# Reshaping a minibinder against a putative integron gene cassette protein

The target, a putative integron gene cassette protein from an uncultured bacterium, had this sequence: MTLQLTELEAKILERMARSTPAPAAALSGLEVTGRELTGAGSYTYFQSAVPIEIQDGYLAFQDLIVVPGVENGLGAALAVSSGQPEFLEIFTHGTESWDGTSSSFTIT

The starting design was a 90-residue minibinder: MRFLYVYSDDEIEDVEVDGDKVIVHLEDAEVVVDLKDKTAELVLDGDAEEPEDLHVSVLIYDEDGDIVNPVAERRNKKKKRNVRVKEVEL

Predicted structure:
Amino acid sequence: MTLQLTELEAKILERMARSTPAPAAALSGLEVTGRELTGAGSYTYFQSAVPIEIQDGYLAFQDLIVVPGVENGLGAALAVSSGQPEFLEIFTHGTESWDGTSSSFTIT
Amino acid sequence: MRFLYVYSDDEIEDVEVDGDKVIVHLEDAEVVVDLKDKTAELVLDGDAEEPEDLHVSVLIYDEDGDIVNPVAERRNKKKKRNVRVKEVEL
């Protein structure tokens, strides 16, 4: 069974690809290699199918993600290591738990 | 009446608010948030080293209780969670 991006993850990456400094080509075609839930967030790990290198660091997602049960909403950040996307973290901004379900979400 | 909340995994020494700028003072660094541009910048004190992990989220609740202008700076490879909060009345 091949792991796939969730709708939320895909929407985050789509919006990040439109924002400076992330190049759209480097964020398209990411293959999910694993996902880990922490109780207050998720880490989605990637293998890039595109040989384009991007600058190492963290790309911030500054739109509010609203899901049921998370009062202060969620944020996200993409970690880039060795020129490639390593993982996308989705995290609660505040003290709430989040079980990783995103079947109903709004991005404002 | 609006309130600003700062969440961090590190001890929050002070929060300064000047118009659209929010400066979150940590032990060896500041996180400078621009609420209008939705940006965050980590500014290191002196010759301090860049931290491997960091979480600062700045949220404003408007008079209706809705979150506006969330801005976060998050680096978290170690999957640690130690949330501290500071409330500032605007």
């Amino acid at each position: 069974m091949t792991l796939q991006l969730t709708e939320l993850e895909a929407k985050i990456l789509e919006r990040m690809a439109r924002s400076t400094p992330a190049p759209a080509a480097a964020l398209s075609g990411l293959e999910v290699t694993g996902r880990e839930l922490t109780g207050a967030g998720s880490y989605t790990y990637f293998q890039s199918a595109v040989p384009i290198e991007i600058q190492d660091g963290y790309l911030a997602f500054q739109d509010l993600i609203v899901v049921p049960g998370v009062e202060n909403g969620l944020g996200a950040a993409l970690a880039v290591s060795s020129g490639q996307p390593e993982f996308l973290e989705i995290f609660t901004h505040g003290t709430e738990s989040w079980d990783g379900t995103s079947s109903s979400f709004t991005i404002t | 009446m609006r309130f600003l909340y700062v969440y961090s995994d590190d001890e929050i020494e002070d929060v300064e608010v000047d118009g659209d700028k929010v400066i979150v003072h940590l032990e060896d660094a500041e996180v400078v948030v621009d609420l209008k541009d939705k940006t965050a910048e980590l500014v290191l004190d002196g010759d301090a080293e860049e931290p491997e992990d960091l979480h600062v989220s700045v949220l404003i609740y408007d008079e209706d209780g809705d979150i506006v202008n969330p801005v976060a700076e998050r680096r978290n490879k170690k999957k640690k969670r130690n949330v501290r909060v500071k409330e500032v009345e605007l």

The site spanned a set of target strands and their adjoining loops. In the loops, target N72, H93 and G94 met binder strands 1 and 6, with target L64 offering a nonpolar surface nearby. Binder strand 7 lay across target Q62, F91, E89 and Y58, then led into a basic loop that reached target Y43 and E36.

All structures and shifts in binding described here came from computation, not from measurement. Each round was compared with the baseline, the best design up to that point. Residues belong to the binder unless identified as the target's.

## Around target N72 and Q62

In round 1, L59→M made for a far worse predicted binder. Leucine had rested against target N72 and H93, whereas the methionine variant could not be placed reliably on the target. Both side chains are nonpolar, so the compact, branched shape of leucine may have mattered as well as its hydrophobicity. The starting design remained the baseline.

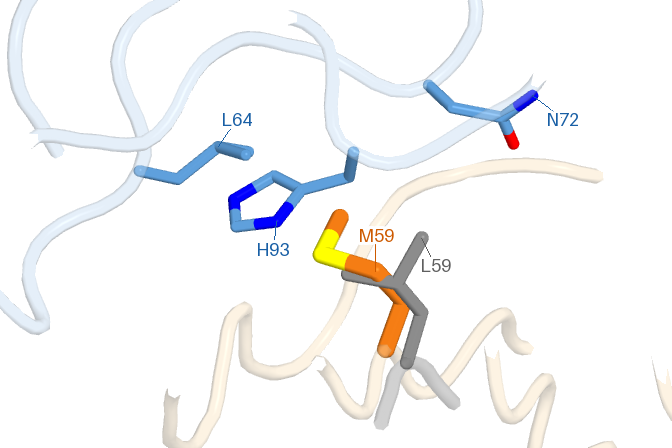
L59→M laid onto the earlier pose, with the old side chain gray, the new one orange, and target L64, N72 and H93 blue. Here and below, any dashes link polar atoms that lie close in one sampled model; the description keeps to bonds found in a majority of the models.

The predicted outcome of K38→N in round 2 was a large loss of binding. Lysine had lain against target Q62 and formed a salt bridge with target D63. Asparagine is shorter and uncharged, which may explain why no dependable binding arrangement emerged. K38 was kept.

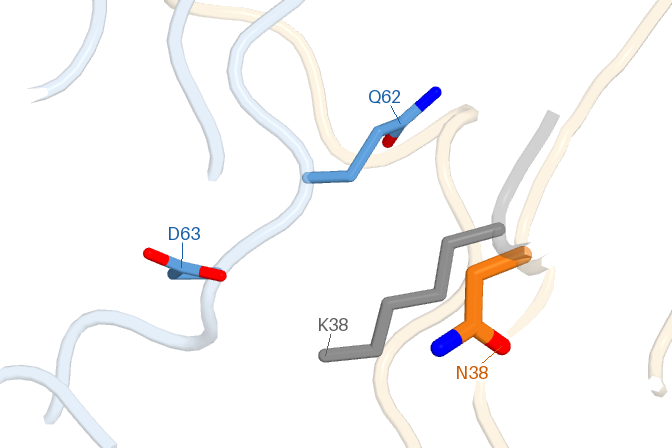
K38→N laid onto the earlier pose, beside target Q62 and D63.

What Y7→F did in round 3 was strengthen predicted binding. Removing the hydroxyl cost a hydrogen bond to target N72, but the ring still lay against target N72, H93 and G94, suggesting that it was the useful part of the residue. Elsewhere, K38 and H55 gained backbone-mediated hydrogen bonds, A72 lost its bond to target Q62, and the salt bridge with target E36 passed from K79 to K78. This variant became the baseline.

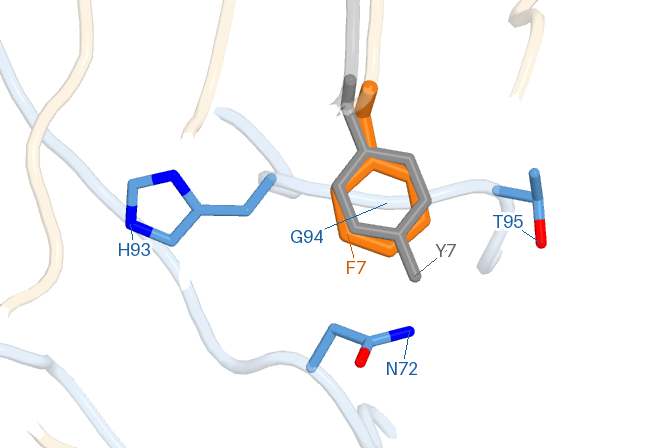
Y7→F with target N72, H93, G94 and T95.

## The binder's basic loop

In round 4, the prediction for R81→F placed it far below the baseline. Arginine had hydrogen-bonded to target T92 and to the backbone of target T92 and G94. A phenyl ring cannot make such bonds, and it found no lasting contact of its own. K77 and K80 picked up contacts while K78 left target Y43, hinting at a rearranged loop. The change was dropped.

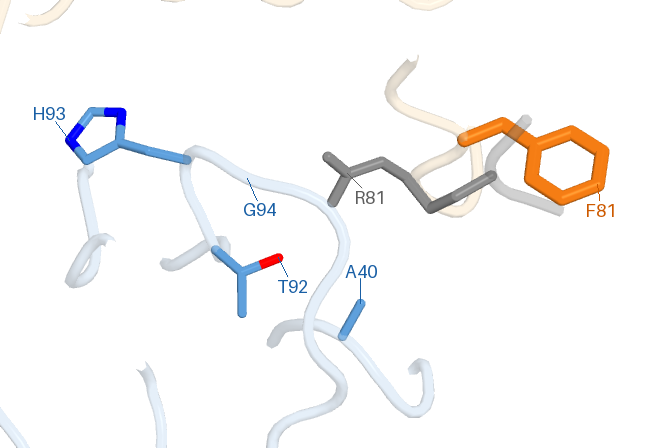
R81→F with target A40, T92, H93 and G94.

Round 5 combined N76→Y with K78→V, which greatly destabilized the modelled complex. N76 had hydrogen-bonded to target Y43, while K78 had touched that ring and paired with target E36. The variant had no reliable placement and was discarded. Loss of these polar interactions was a plausible cause, though neither change was tested alone.

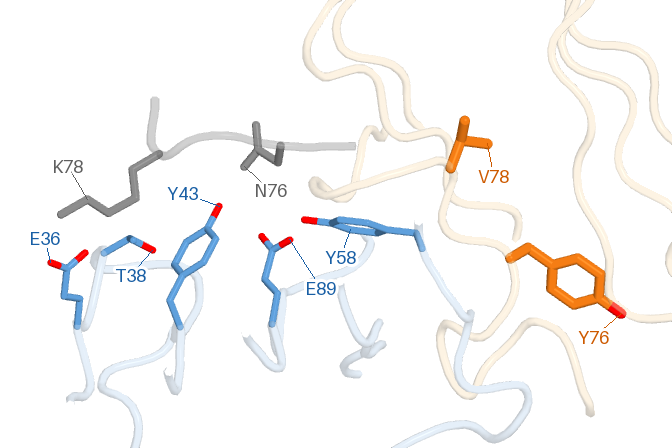
N76→Y and K78→V laid onto the earlier pose, with target E36, T38, Y43, Y58 and E89.

In round 6, R81→D made for an essentially unchanged binder in the prediction, and the baseline kept R81. Like phenylalanine, aspartate gave up the hydrogen bonds to target T92 and G94 and made no persistent contact. Losing those bonds therefore could not by itself explain round 4. More likely, this loop position tolerated a charged side chain of either sign but was poorly suited to a large nonpolar ring.

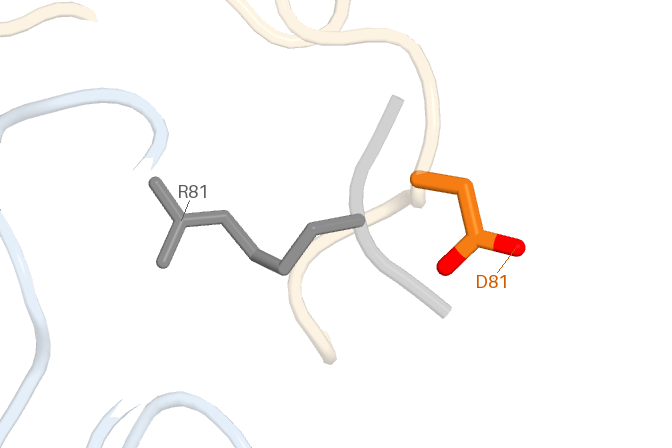
R81→D with the old binder laid onto the new pose and no target residue near enough to draw.

## Binder strands 6 to 8

The computed outcome of L59→R with V83→R, in round 7, was a large loss of binding. Long, charged side chains replaced the leucine against target N72 and H93 and the valine against target T95, and no trustworthy complex emerged. Given round 1, position 59 could have accounted for the loss, but the effects were not separated. Neither change was kept.

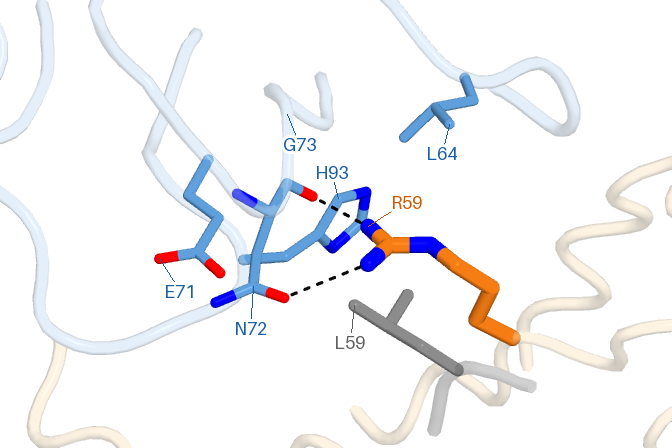
L59→R with target L64, E71, N72, G73 and H93.

In round 8, L59→E sharply weakened predicted binding and was set aside. With glutamate in place of the leucine that had covered target N72 and H93, the binder had no well-defined position. Although those target residues are polar, their flat amide and ring faces can pack against hydrocarbon. A carboxylate there would probably have shed water without adequate compensation.

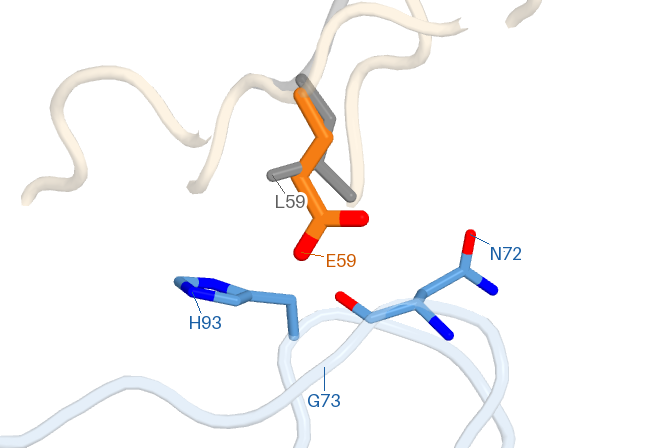
L59→E laid onto the earlier pose, with target N72, G73 and H93.

Modelling of P70→L in round 9 placed it above the baseline. Proline had touched target L64; leucine kept that contact and also reached target H93. A72 regained its backbone hydrogen bond to target Q62, R74 met target A77, and K79 again paired with target E36, although K38 and H55 lost hydrogen bonds. Leucine's longer reach probably helped, as may the removal of proline's constraint on the strand. L70 joined F7 in the baseline.

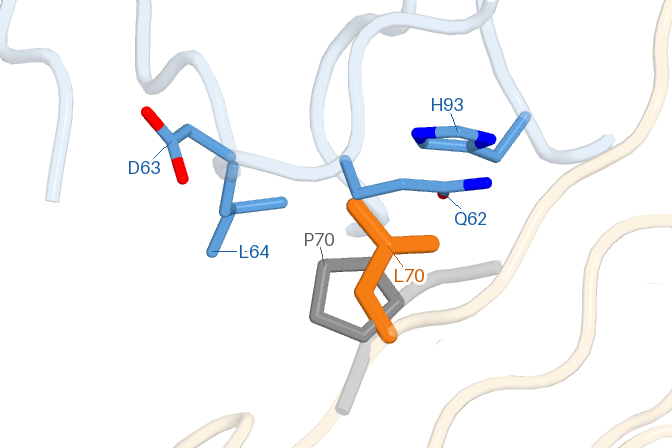
P70→L with target Q62, D63, L64 and H93.

Round 10 paired L59→T with R75→H, which strongly destabilized the predicted complex. Both replacements were shorter than the residues that had met target N72 and H93 (L59) and target Y58 (R75). Either might have fallen short of its partners, but without a credible bound arrangement this remained conjecture. The baseline stood.

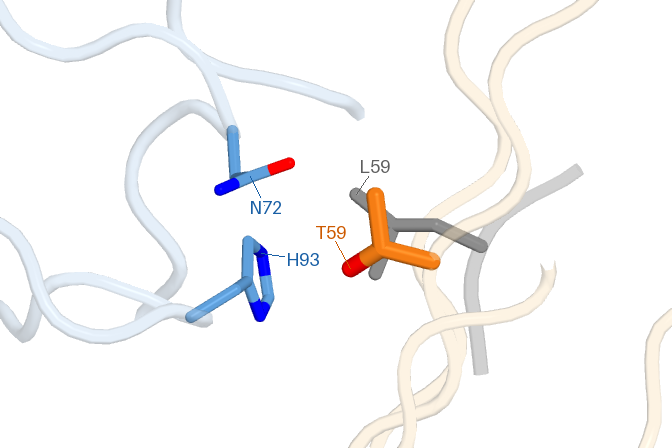
L59→T laid onto the earlier pose, with target N72 and H93.

In round 11, R75→I with V83→D made for a much poorer predicted binder, and both were dropped. R75 had leaned on target Y58, and V83 on target G94 and T95; the variant's position was too uncertain to assign contacts. Isoleucine lacks arginine's reach, and aspartate suits a strand much less well than valine, so either could have contributed.

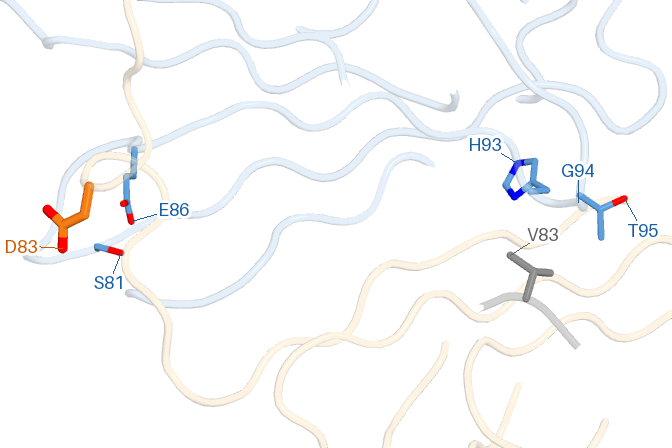
V83→D laid onto the earlier pose, with target S81, E86, H93, G94 and T95.

The outcome of L59→K in round 12 was a large predicted loss of binding. The binder sat differently, with lysine touching target F91 and forming a salt bridge to target E89 instead of covering target N72 and H93. The new ion pair apparently could not make up for the original fit, and L59 stayed.

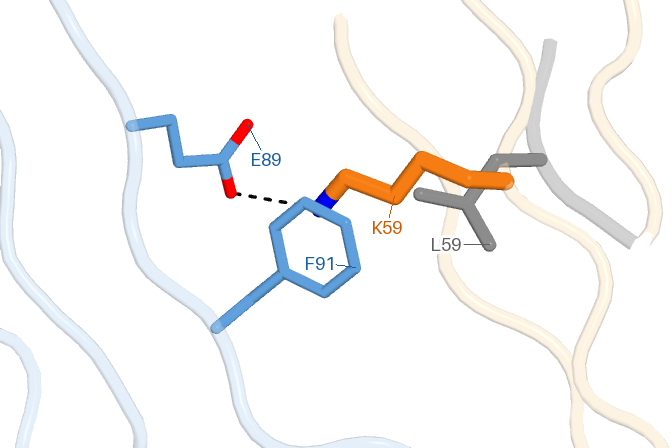
L59→K with target E89 and F91, the old binder laid onto the new pose.

## Beside target Y58 and Y43

What R75→M did in round 13 was weaken modelled binding severely. Arginine had packed against target Y58, which methionine only grazed. In the adjoining loop, N76 lost its backbone hydrogen bond to target Y43, and K79 lost contacts with target Y43 and Y45. Arginine's flat, charged end suits an aromatic ring, and this contact may have helped position the loop. R75 was retained.

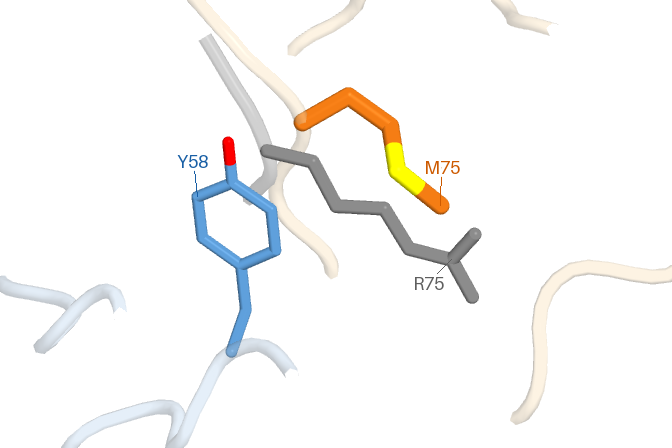
R75→M with target Y58.

In round 14, the prediction for R75→V with N76→K put the pair far below the baseline. Valine scarcely reached target Y58, and lysine kept none of asparagine's hydrogen bonding to target Y43. K79 also lost its salt bridge to target E36 and its packing against target Y43. The resemblance to round 13 suggested a similar loosening of the loop, though either change could have caused it. Neither was carried forward.

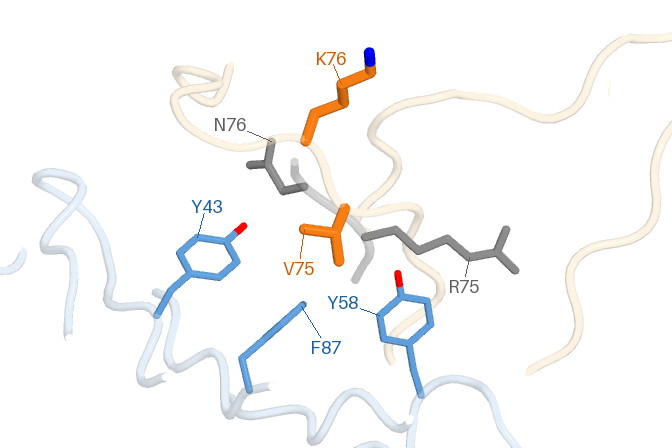
R75→V and N76→K with target Y43, Y58 and F87, the old binder laid onto the new pose.

## Around target H93, Q62 and F91

Round 15 introduced F7→Q and K38→H, which greatly destabilized the computed complex. The first removed the ring lying on target N72, H93 and G94, and the second shortened the side chain beside target Q62. No convincing placement remained, and the baseline stood. Earlier rounds had shown both positions to be sensitive, so the loss could not be assigned to one.

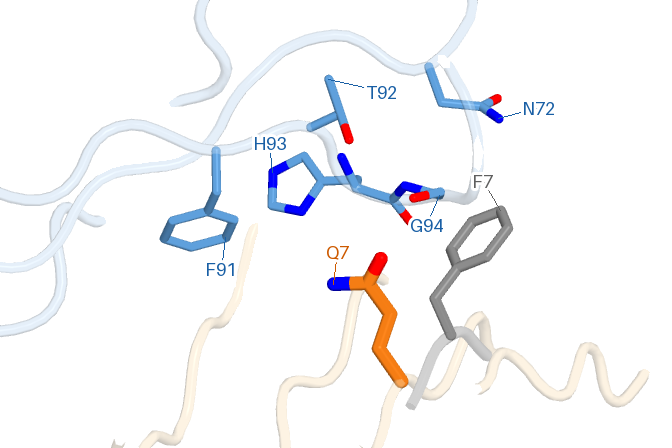
F7→Q with target N72, F91, T92, H93 and G94.

In round 16, I67→F with A72→T made for a better predicted binder. Phenylalanine kept isoleucine's contact with target L64 and exchanged target N72 for target T108. Threonine preserved the backbone hydrogen bond to target Q62 and added packing against target F91 and H93. H55 also settled against these two residues, while L59 shifted from target H93 to target L64. The larger side chains plausibly filled the interface more fully, although their separate contributions were unknown. Both entered the baseline.

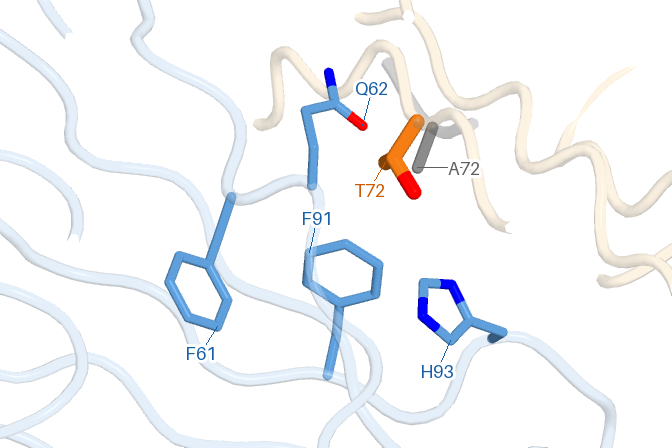
A72→T with target F61, Q62, F91 and H93.

The predicted outcome of S57→A with R74→L, in round 17, was a large loss of binding. Alanine still touched target H93 but lacked serine's hydrogen bond to it. Leucine kept arginine's contact with target F91 and reached target Y58 and A60, giving up target A77 and the salt bridge to target E89. T72 also lost its packing against target F91 and H93. The added nonpolar contact seemingly did not repay these losses, and both changes were dropped.

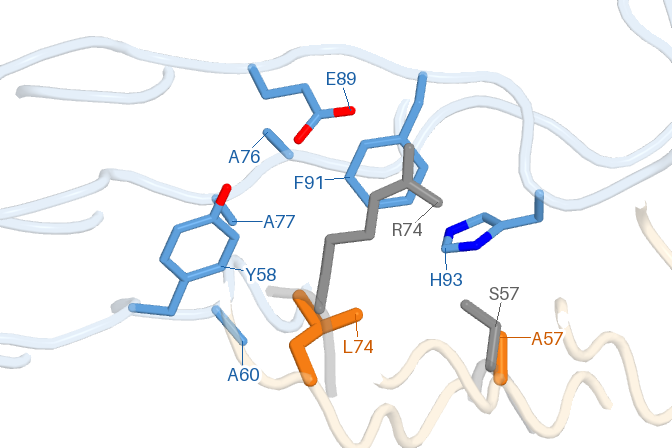
S57→A and R74→L with target Y58, A60, A76, A77, E89, F91 and H93.

In round 18, R74→E and V83→T together strengthened predicted binding and became part of the baseline. Glutamate still lay against target A77 and F91, but it replaced the salt bridge with a negative charge close to target E89. Threonine kept valine's contacts with target G94 and T95. H55 gained a hydrogen bond to the backbone of target H93, while L59, T72 and N76 each lost some contact.

These contacts did not readily explain the gain, since like charges normally repel, and neither change could be credited alone. The result did suggest that the salt bridge was dispensable, making the missing serine hydroxyl or altered packing a likelier cause of the loss in round 17.

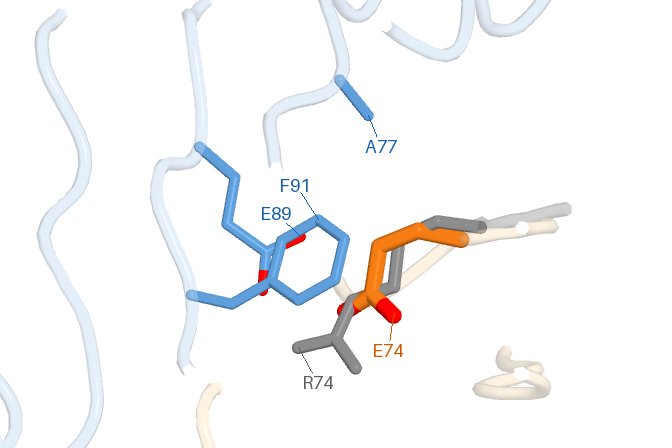
R74→E with target A77, E89 and F91.

Modelling of H55→F with E74→R in round 19 placed the pair about level with the baseline, which was retained. Phenylalanine covered target F91 and H93 as histidine had, without its hydrogen bond to the target backbone. Arginine restored the salt bridge to target E89, and L59, L70 and T72 gained packing. The two changes may have offset each other, or each may have mattered little.

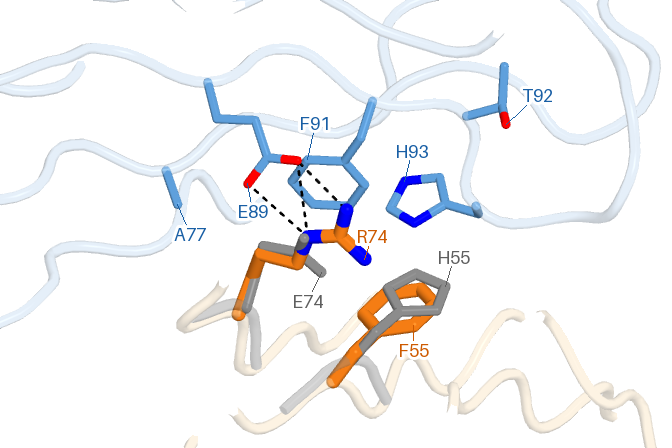
H55→F and E74→R with target A77, E89, F91, T92 and H93.

## The whole interface

The best design was that of round 18, carrying Y7→F, I67→F, P70→L, A72→T, R74→E and V83→T. It was predicted to bind far better than the starting design, and its interface was modelled with confidence.

Its sequence was: MRFLYVFSDDEIEDVEVDGDKVIVHLEDAEVVVDLKDKTAELVLDGDAEEPEDLHVSVLIYDEDGDFVNLVTEERNKKKKRNTRVKEVEL

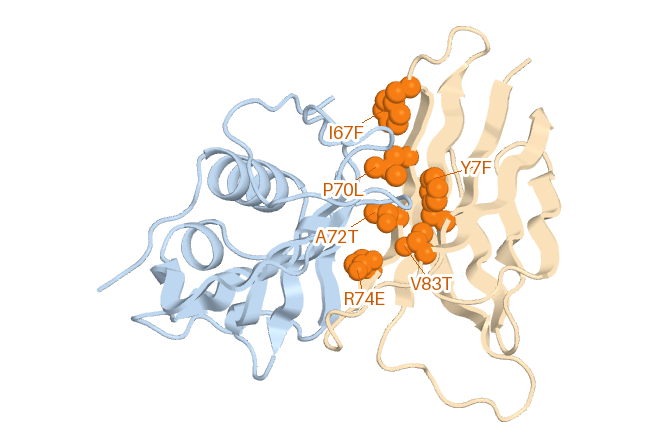
The final complex, with the target pale blue, the binder pale orange and the side chains that differ from the start as orange spheres.

The predictions favored close nonpolar packing around target N72, H93 and L64, with phenylalanine at binder position 7 and leucine at 59 and 70. Position 59 was particularly demanding, as methionine, glutamate and lysine each caused a large predicted loss alone. F67 and T72 were favored as a pair, as were E74 and T83. S57 and Y61 supplied hydrogen bonds to target H93 and N72 respectively, although S57 was changed only in combination and Y61 never.

Elsewhere, the predictions favored lysine at 38 beside target Q62, arginine at 75 against target Y58, and a polar loop in which N76 and K79 reached target Y43 and E36. Either charge could be accommodated at positions 74 and 81, so a salt bridge or hydrogen bond was not by itself a good guide. The changes to avoid, on these predictions, were replacing L59, shortening K38 or R75, and putting bulky nonpolar side chains into the basic loop.